The target is the ferredoxin subunit of 3-phenylpropionate/trans-cinnamate dioxygenase from Actinomycetes.

Target sequence: MTGISGNDGSSTGIRVASVDDIPEGEGIAISSDITGTEDDIAILRDDDGTCWALNDTCTHETASLAEGWVEDGDVECPLHSSRFNLRTGKVDGLPATRDTVPHRVEVRDGEVYLFPGERP

Starting minibinder: GSVDVEGMSDREIRKAVRAQMRKMPKLRQRMMQFHAGFSAEERLEIYRLAYLFLAEIPGEDFGNMSEERARELMERFKRKVRRALQ

Predicted structure:
């Protein structure tokens, strides 16, 4: 019911990057000043070229998931190697015990559009 | 001889390095932290250097690497990177 709830950039998405600026297996962090969310949001590009988004702060300790390695549907936190599922945000690997939050992303004509707070 | 890195794509090099490092989790963790501090262009060169460096590590280190050994290897790798990127 997007037409009834508050209308902002989330219904049309926020253009945040060119996909070509995100190497496969890596990510970039999008400032909360841009996303309007409490945390920064990591845009993460898997080995198959698919882009995903999670809250950038690892739930185990303060570290940027955008700085981690992305492979096989997970991102690995660079500090203590907690792993999170790109689609669901669920913990796939210790030491993290709390899931993170996924956000919807679309790629249109090589541009990444972020929909903060919407599930993928 | 040595594996010809110039015959590999960026994707192939990255995947090979990450796959080898899954066998050495303490070194993998240190490498990921180090790599995160560089630009995208520098990261590619670091992957190429890592590919060659990892080929020199004896197979008996896999799965049983101590923290001390991981630190020693990481410091040696950092020196190679500093030399290559100066």
């Amino acid at each position: 019911m997007t037409g009834i709830s508050g209308n902002d950039g989330s219904s049309t998405g926020i253009r945040v990057a060119s996909v070509d600026d995100i190497p496969e297996g890596e990510g970039i962090a999008i400032s909360s000043d841009i996303t309007g969310t409490e945390d920064d949001i990591a845009i993460l590009r898997d080995d198959d070229g698919t882009c995903w988004a999670l809250n950038d702060t690892c739930t185990h300790e303060t570290a940027s998931l955008a700085e981690g390695w992305v492979e096989d549907g997970d991102v690995e936190c660079p500090l203590h190697s907690s792993r999170f599922n790109l689609r669901t945000g669920k913990v796939d690997g210790l030491p993290a015990t709390r899931d993170t939050v996924p956000h919807r992303v679309e790629v249109r004509d090589g541009e990444v559009y972020l929909f903060p707070g919407e599930r993928p | 001889g040595s594996v010809d890195v110039e015959g590999m794509s960026d994707r192939e090099i990255r995947k090979a390095v990450r796959a080898q490092m899954r066998k050495m989790p303490k070194l993998r963790q240190r490498m990921m932290q180090f790599h995160a501090g560089f630009s995208a262009e520098e990261r590619l060169e670091i992957y190429r250097l890592a590919y060659l460096f990892l080929a020199e590590i004896p197979g008996e280190d896999f799965g049983n690497m101590s923290e001390e050994r991981a630190r020693e290897l990481m410091e040696r790798f950092k020196r190679k990177v500093r030399r290559a990127l100066q």

Every structure and effect described here comes from a computer prediction, not a measurement.

## Candidate 1: helices 2 and 3

The Arg28→Gln/Met32→Gln/Tyr47→Phe variant is predicted to lose much of the starting design's affinity. Originally, binder Arg28 forms salt bridges with target Glu71 and Glu76. It also rests against target Trp69, as does binder Met32, while binder Tyr47 only grazes that ring. The variant has no reliable placement on the target. Lost charge and lost nonpolar packing could both contribute.

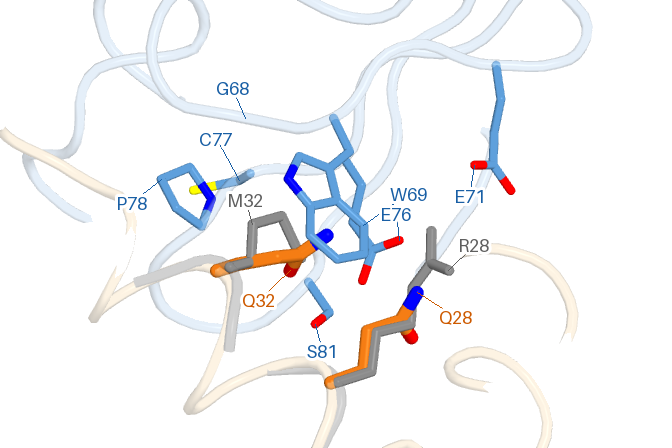
Met32→Gln and Arg28→Gln overlaid on the earlier pose, with old side chains gray, new ones orange and target residues, including Trp69, Glu71 and Glu76, blue. Throughout, dashed lines are the polar contacts of just the one model drawn; the discussion ignores those that don't recur across predictions.

## Candidate 2: position 22

Arg22→Val: predicted binding deteriorates versus the starting design. This helix 1 arginine pairs with target Glu71, which a short, neutral valine cannot do. That loss may be why the docking becomes uncertain.

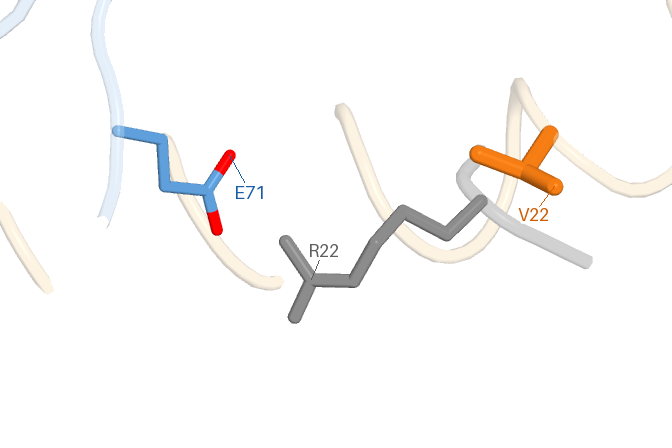
Arg22→Val beside target Glu71.

## Candidate 3: position 76

The binder bearing Arg76→Glu is expected to engage the target more tightly, and becomes the best design so far. Neither side chain makes a lasting target contact from helix 4. Elsewhere, binder Arg18 gains a salt bridge to target Glu71 and binder Gln33 loses a hydrogen bond to target Leu79, but the contacts offer no direct explanation.

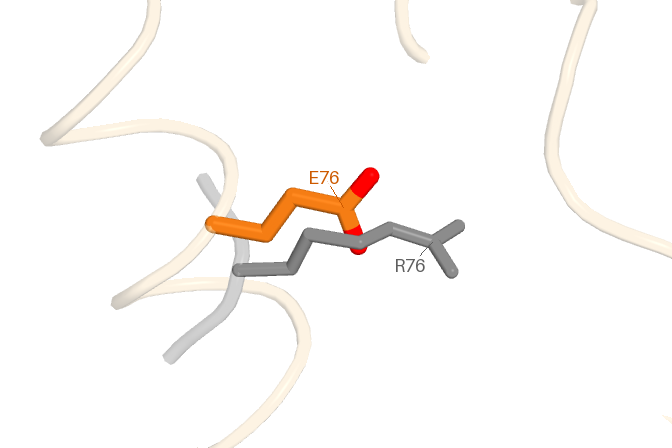
Arg76→Glu, with no target residue close enough to draw.

## Candidate 4: position 40

Following Ala40→His, the modelled complex shows improved binding, and the mutation is kept. On helix 3, alanine hardly reaches target Pro23, whereas histidine settles against it. The larger ring probably fills space that a methyl group leaves empty.

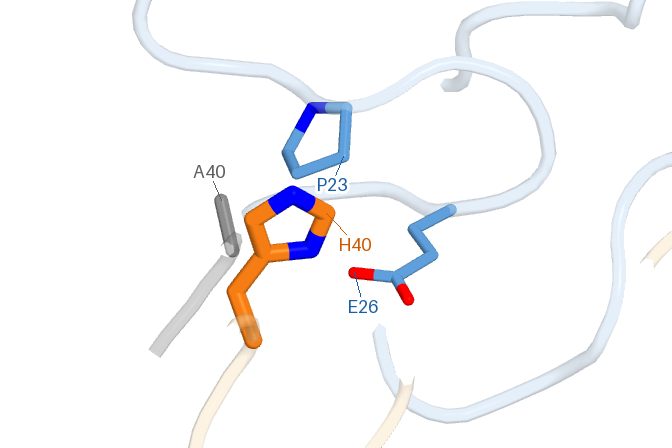
Ala40→His near target Pro23 and Glu26.

## Candidate 5: position 18

The model suggests that Arg18→Ser leaves affinity far lower than in the best design so far. From helix 1, the arginine hydrogen-bonds to the backbone of target Gly25 and Val70 and lies against Trp69 and Glu71. Serine seems too short to span these partners, and no dependable pose emerges.

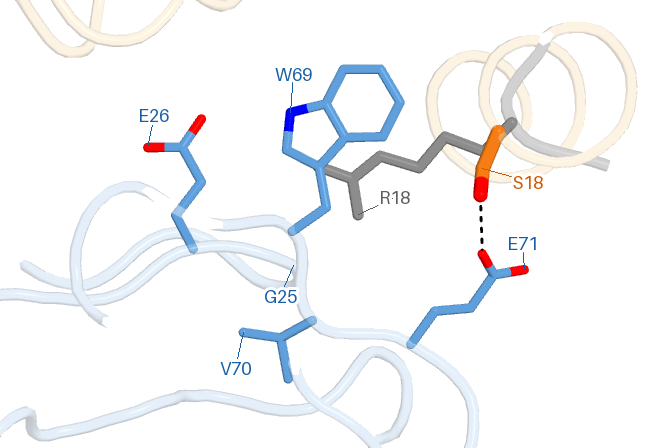
Arg18→Ser among target Gly25, Trp69, Val70 and Glu71.

## Candidate 6: three helices

The Arg18→Val/Met32→Val/Arg43→His variant is expected to lose substantial affinity. It gives up binder Arg18's hydrogen bonds, shortens the side chain covering target Trp69 and Pro78, and removes the arginine paired with target Glu26. Its position is unresolved, and no single mutation can take the blame.

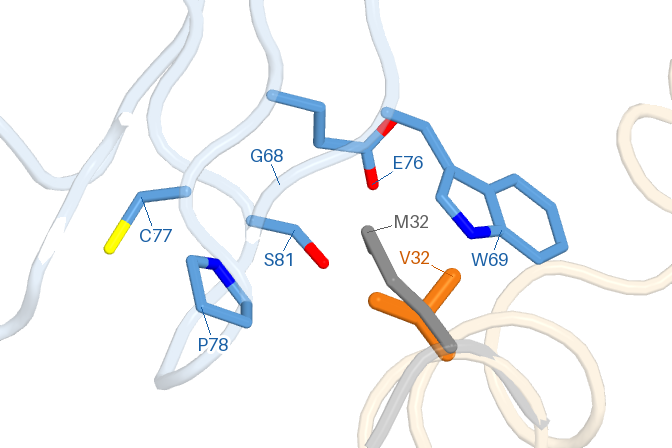
Met32→Val overlaid on the earlier pose, near target Trp69, Glu76 and Pro78.

## Candidate 7: position 31

Met31→Arg: computed binding deteriorates sharply. This helix 2 residue trades packing against target Trp69 for a salt bridge with target Glu67, while several helix 1 contacts rearrange. Even on an acidic surface, an extra charge pair apparently need not repay the loss of nonpolar contact.

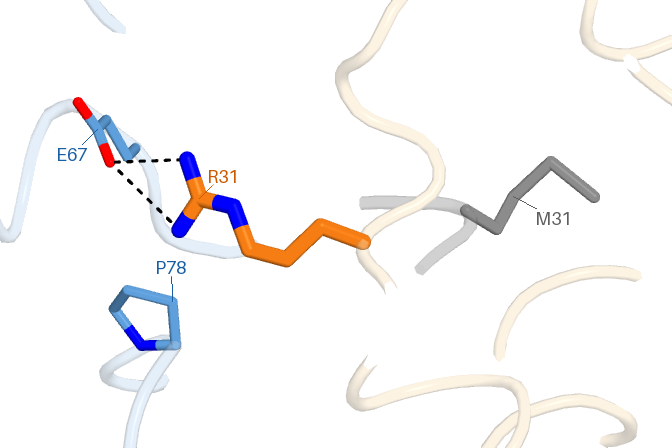
Met31→Arg near target Glu67 and Pro78, with the old binder overlaid on the new pose.

## Candidate 8: positions 28, 40 and 47

The binder bearing Arg28→Gln/His40→Tyr/Tyr47→Leu is predicted to engage the target far less tightly. Glutamine cannot reproduce the salt bridges to target Glu71 and Glu76, and the side chains facing target Pro23 and Trp69 change too. No convincing pose remains. Candidate 1 shares Arg28→Gln, making it a suspect, though neither candidate isolates it.

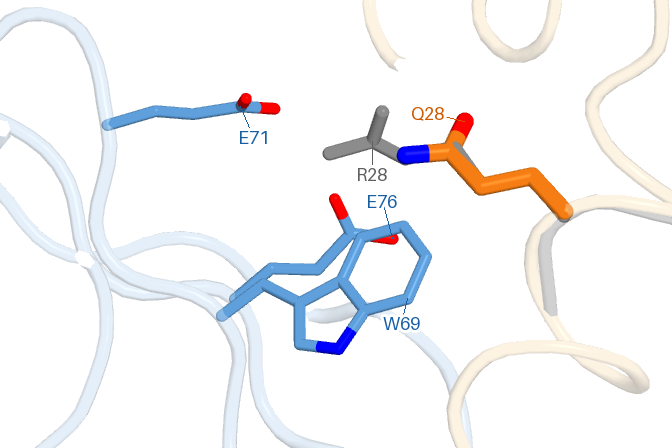
Arg28→Gln overlaid on the earlier pose, beside target Trp69, Glu71 and Glu76.

## Candidate 9: position 18 revisited

Following Arg18→Ile, the modelled complex shows severely impaired binding. Isoleucine offers more packing surface than serine, yet the binder again lacks a reliable placement. Bulk alone seems no substitute for arginine's reach, charge and hydrogen bonds to the target backbone.

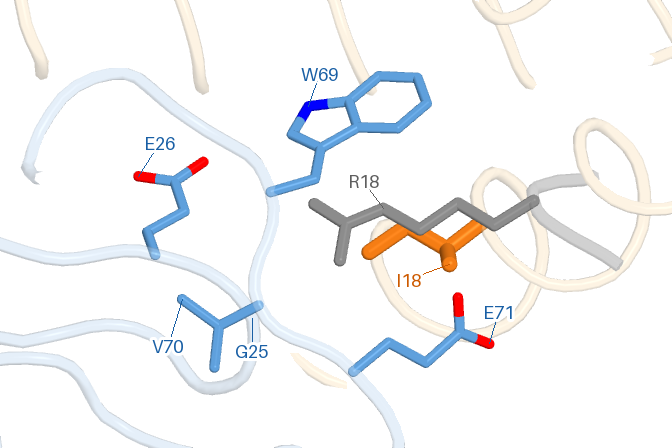
Arg18→Ile among target Gly25, Trp69 and Val70.

## Candidate 10: three arginines

The model suggests that Arg14→Glu/Arg18→Ala/Arg28→Asn leaves affinity far lower than before. Binder Arg14, on helix 1, normally pairs with target Glu24 and Asp47, which would probably repel a glutamate. With the arginines at 18 and 28 also gone, the uncertain docking has several possible causes.

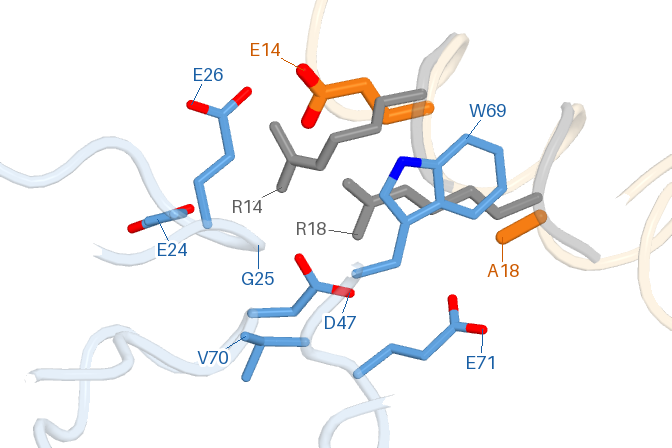
Arg18→Ala and Arg14→Glu overlaid on the earlier pose, near target Glu24, Asp47 and Trp69.

## Candidate 11: position 14

The Arg14→Tyr variant is predicted to lose a great deal of affinity. Neutral tyrosine cannot keep the salt bridges to target Glu24 and Asp47, and no clear binding mode emerges. This acidic patch appears to prefer a positive partner, although the ring may also fit poorly.

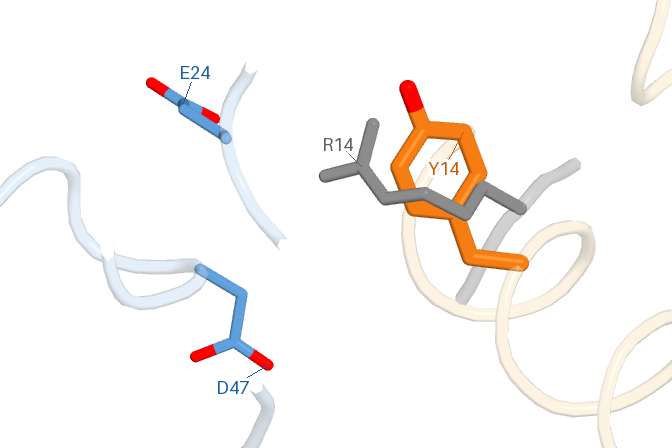
Arg14→Tyr beside target Glu24 and Asp47.

## Candidate 12: position 47

Tyr47→Val: predicted binding weakens versus the best design so far. The helix 3 tyrosine brushes target Trp69, while valine makes no consistent contact. Binder Arg43 also stops packing against target Glu26, so the aromatic ring may help position its neighbours.

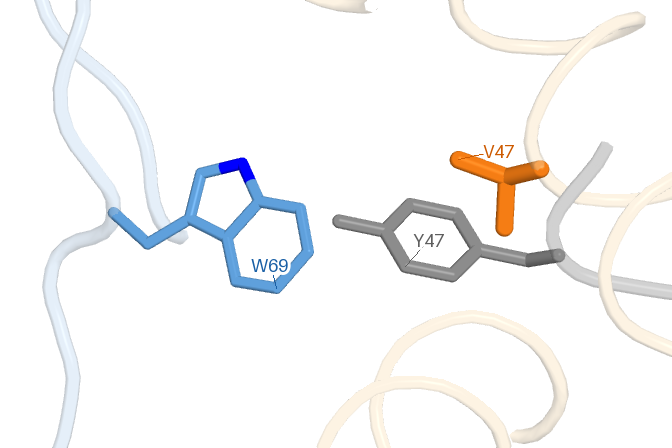
Tyr47→Val near target Trp69.

## Candidate 13: positions 2, 35 and 80

The binder bearing Ser2→Ala/His35→Met/Lys80→Arg is expected to engage the target more tightly, and all three mutations carry forward. Positions 2, in a loop, and 80, on helix 4, make no lasting target contact before or after. On helix 2, methionine gives up histidine's contact with target Trp69.

Meanwhile, binder Lys15 gains a salt bridge to target Asp72, and binder Arg14 loses one to target Glu24. These mixed shifts do not clearly explain the gain.

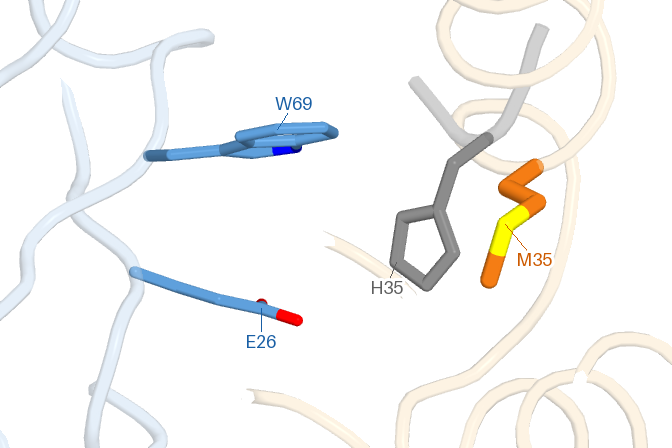
His35→Met near target Glu26 and Trp69.

## Candidate 14: positions 18, 28 and 43

Following Arg18→Met/Arg28→Leu/Arg43→Asn, the modelled complex shows greatly impaired binding. In the best design so far, these arginines pair with target Glu71, Glu76 and Glu26, respectively, and the first two also hydrogen-bond to the target backbone. Methionine and leucine retain nonpolar bulk, but the variant cannot be placed reliably, suggesting that the charged tips matter.

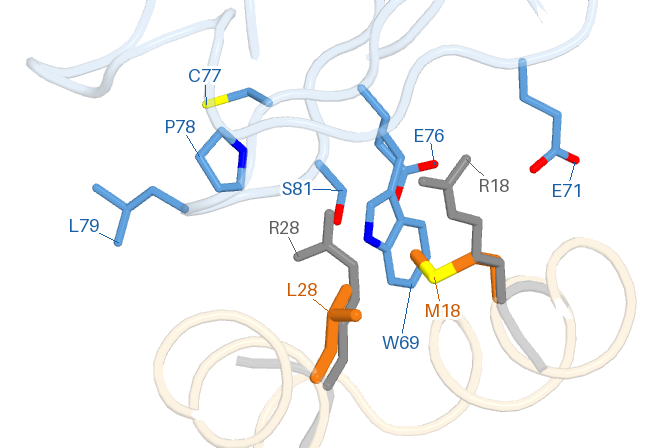
Arg28→Leu and Arg18→Met overlaid on the earlier pose, near target Trp69, Glu71 and Glu76.

## Candidate 15: helices 1 and 2

The model suggests that Lys15→Arg/Arg18→Lys/Met32→Gln leaves affinity much lower than before. Net charge is preserved, including opposite target Asp72, yet the pose becomes uncertain. Lysine lacks arginine's broad hydrogen-bonding group, and glutamine puts a polar amide where methionine meets target Trp69 and Pro78. Either could hurt, but the three mutations cannot be separated.

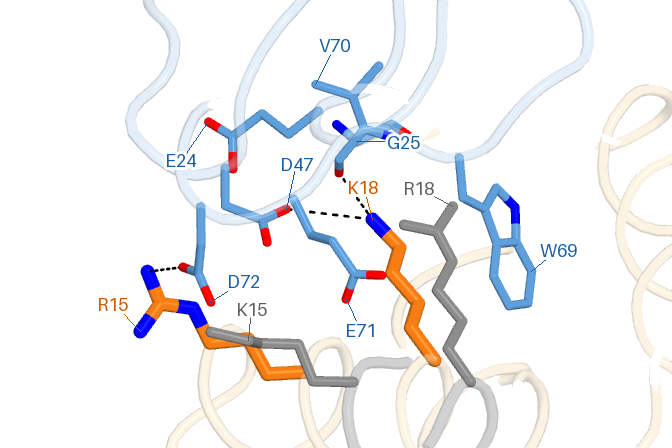
Arg18→Lys and Lys15→Arg near target Gly25, Val70, Glu71 and Asp72.

## Candidate 16: positions 23, 32 and 51

The Lys23→Leu/Met32→Ile/Tyr51→Lys variant is predicted to gain affinity, becoming the best design so far. Positions 23, on helix 1, and 51, on helix 3, have no consistent target contact either way. Binder Ile32 keeps methionine's packing against target Trp69 and Pro78, and touches Glu76 instead of Gly68.

Binder Arg22 takes over from Lys15 in pairing with target Asp72. Binder Arg28 regains its salt bridge to target Glu71, and binder Gln29 hydrogen-bonds to the backbone of target Leu79. Isoleucine may seat helix 2 better, though the gain belongs to the trio.

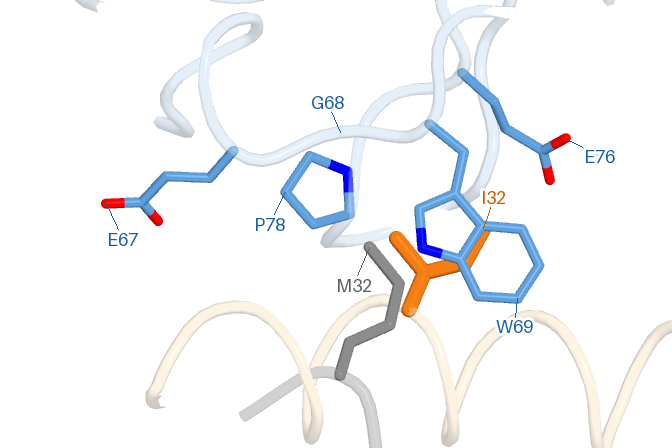
Met32→Ile among target Trp69, Glu76 and Pro78.

## Candidate 17: positions 22, 31 and 43

The binder bearing Arg22→His/Met31→Leu/Arg43→Ala is expected to engage the target far less tightly. Mostly neutral histidine replaces the partner of target Glu71 and Asp72, leucine reshapes the surface against target Trp69, and alanine cannot pair with target Glu26. No trustworthy pose results, plausibly because of the missing salt bridges.

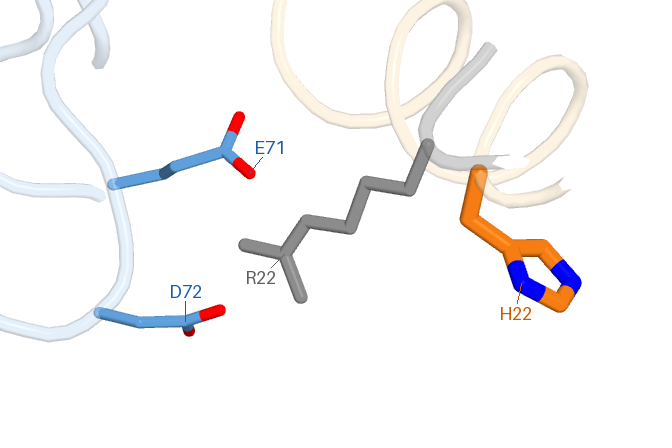
Arg22→His overlaid on the earlier pose, beside target Glu71 and Asp72.

## What this target wants

Candidate 16 is the best overall, with far stronger predicted binding than the start. It carries Ser2→Ala/Lys23→Leu/Met32→Ile/His35→Met/Ala40→His/Tyr51→Lys/Arg76→Glu/Lys80→Arg.

Final sequence: GAVDVEGMSDREIRKAVRAQMRLMPKLRQRMIQFMAGFSHEERLEIYRLAKLFLAEIPGEDFGNMSEERARELMEEFKRRVRRALQ

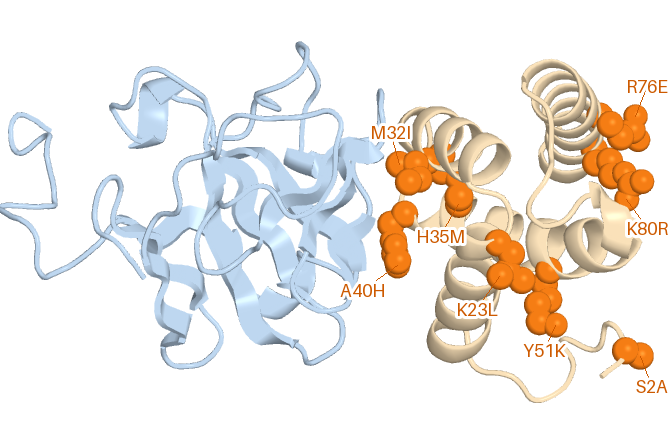
The final complex, with the target pale blue, the binder pale orange and side chains that differ from the start as orange spheres.

The predictions favor binder arginines facing the target's acids: Arg11 at Glu24, Arg14 at Asp47, Arg22 at Glu71 and Asp72, Arg28 at Glu71 and Glu76, and Arg43 at Glu26. Binder Arg18 adds hydrogen bonds to the backbone of target Gly25 and Val70. Single mutations support arginine at 14, 18 and 22. The case for 28 and 43 rests on combined mutations, and for 11 on contacts alone.

Around target Trp69, the predictions favor nonpolar side chains at binder positions 31 and 32, and tyrosine over valine at 47. At position 40, they prefer histidine to alanine against target Pro23. They argue against shortening or neutralizing the interface arginines, and against trading packing on target Trp69 for extra charge.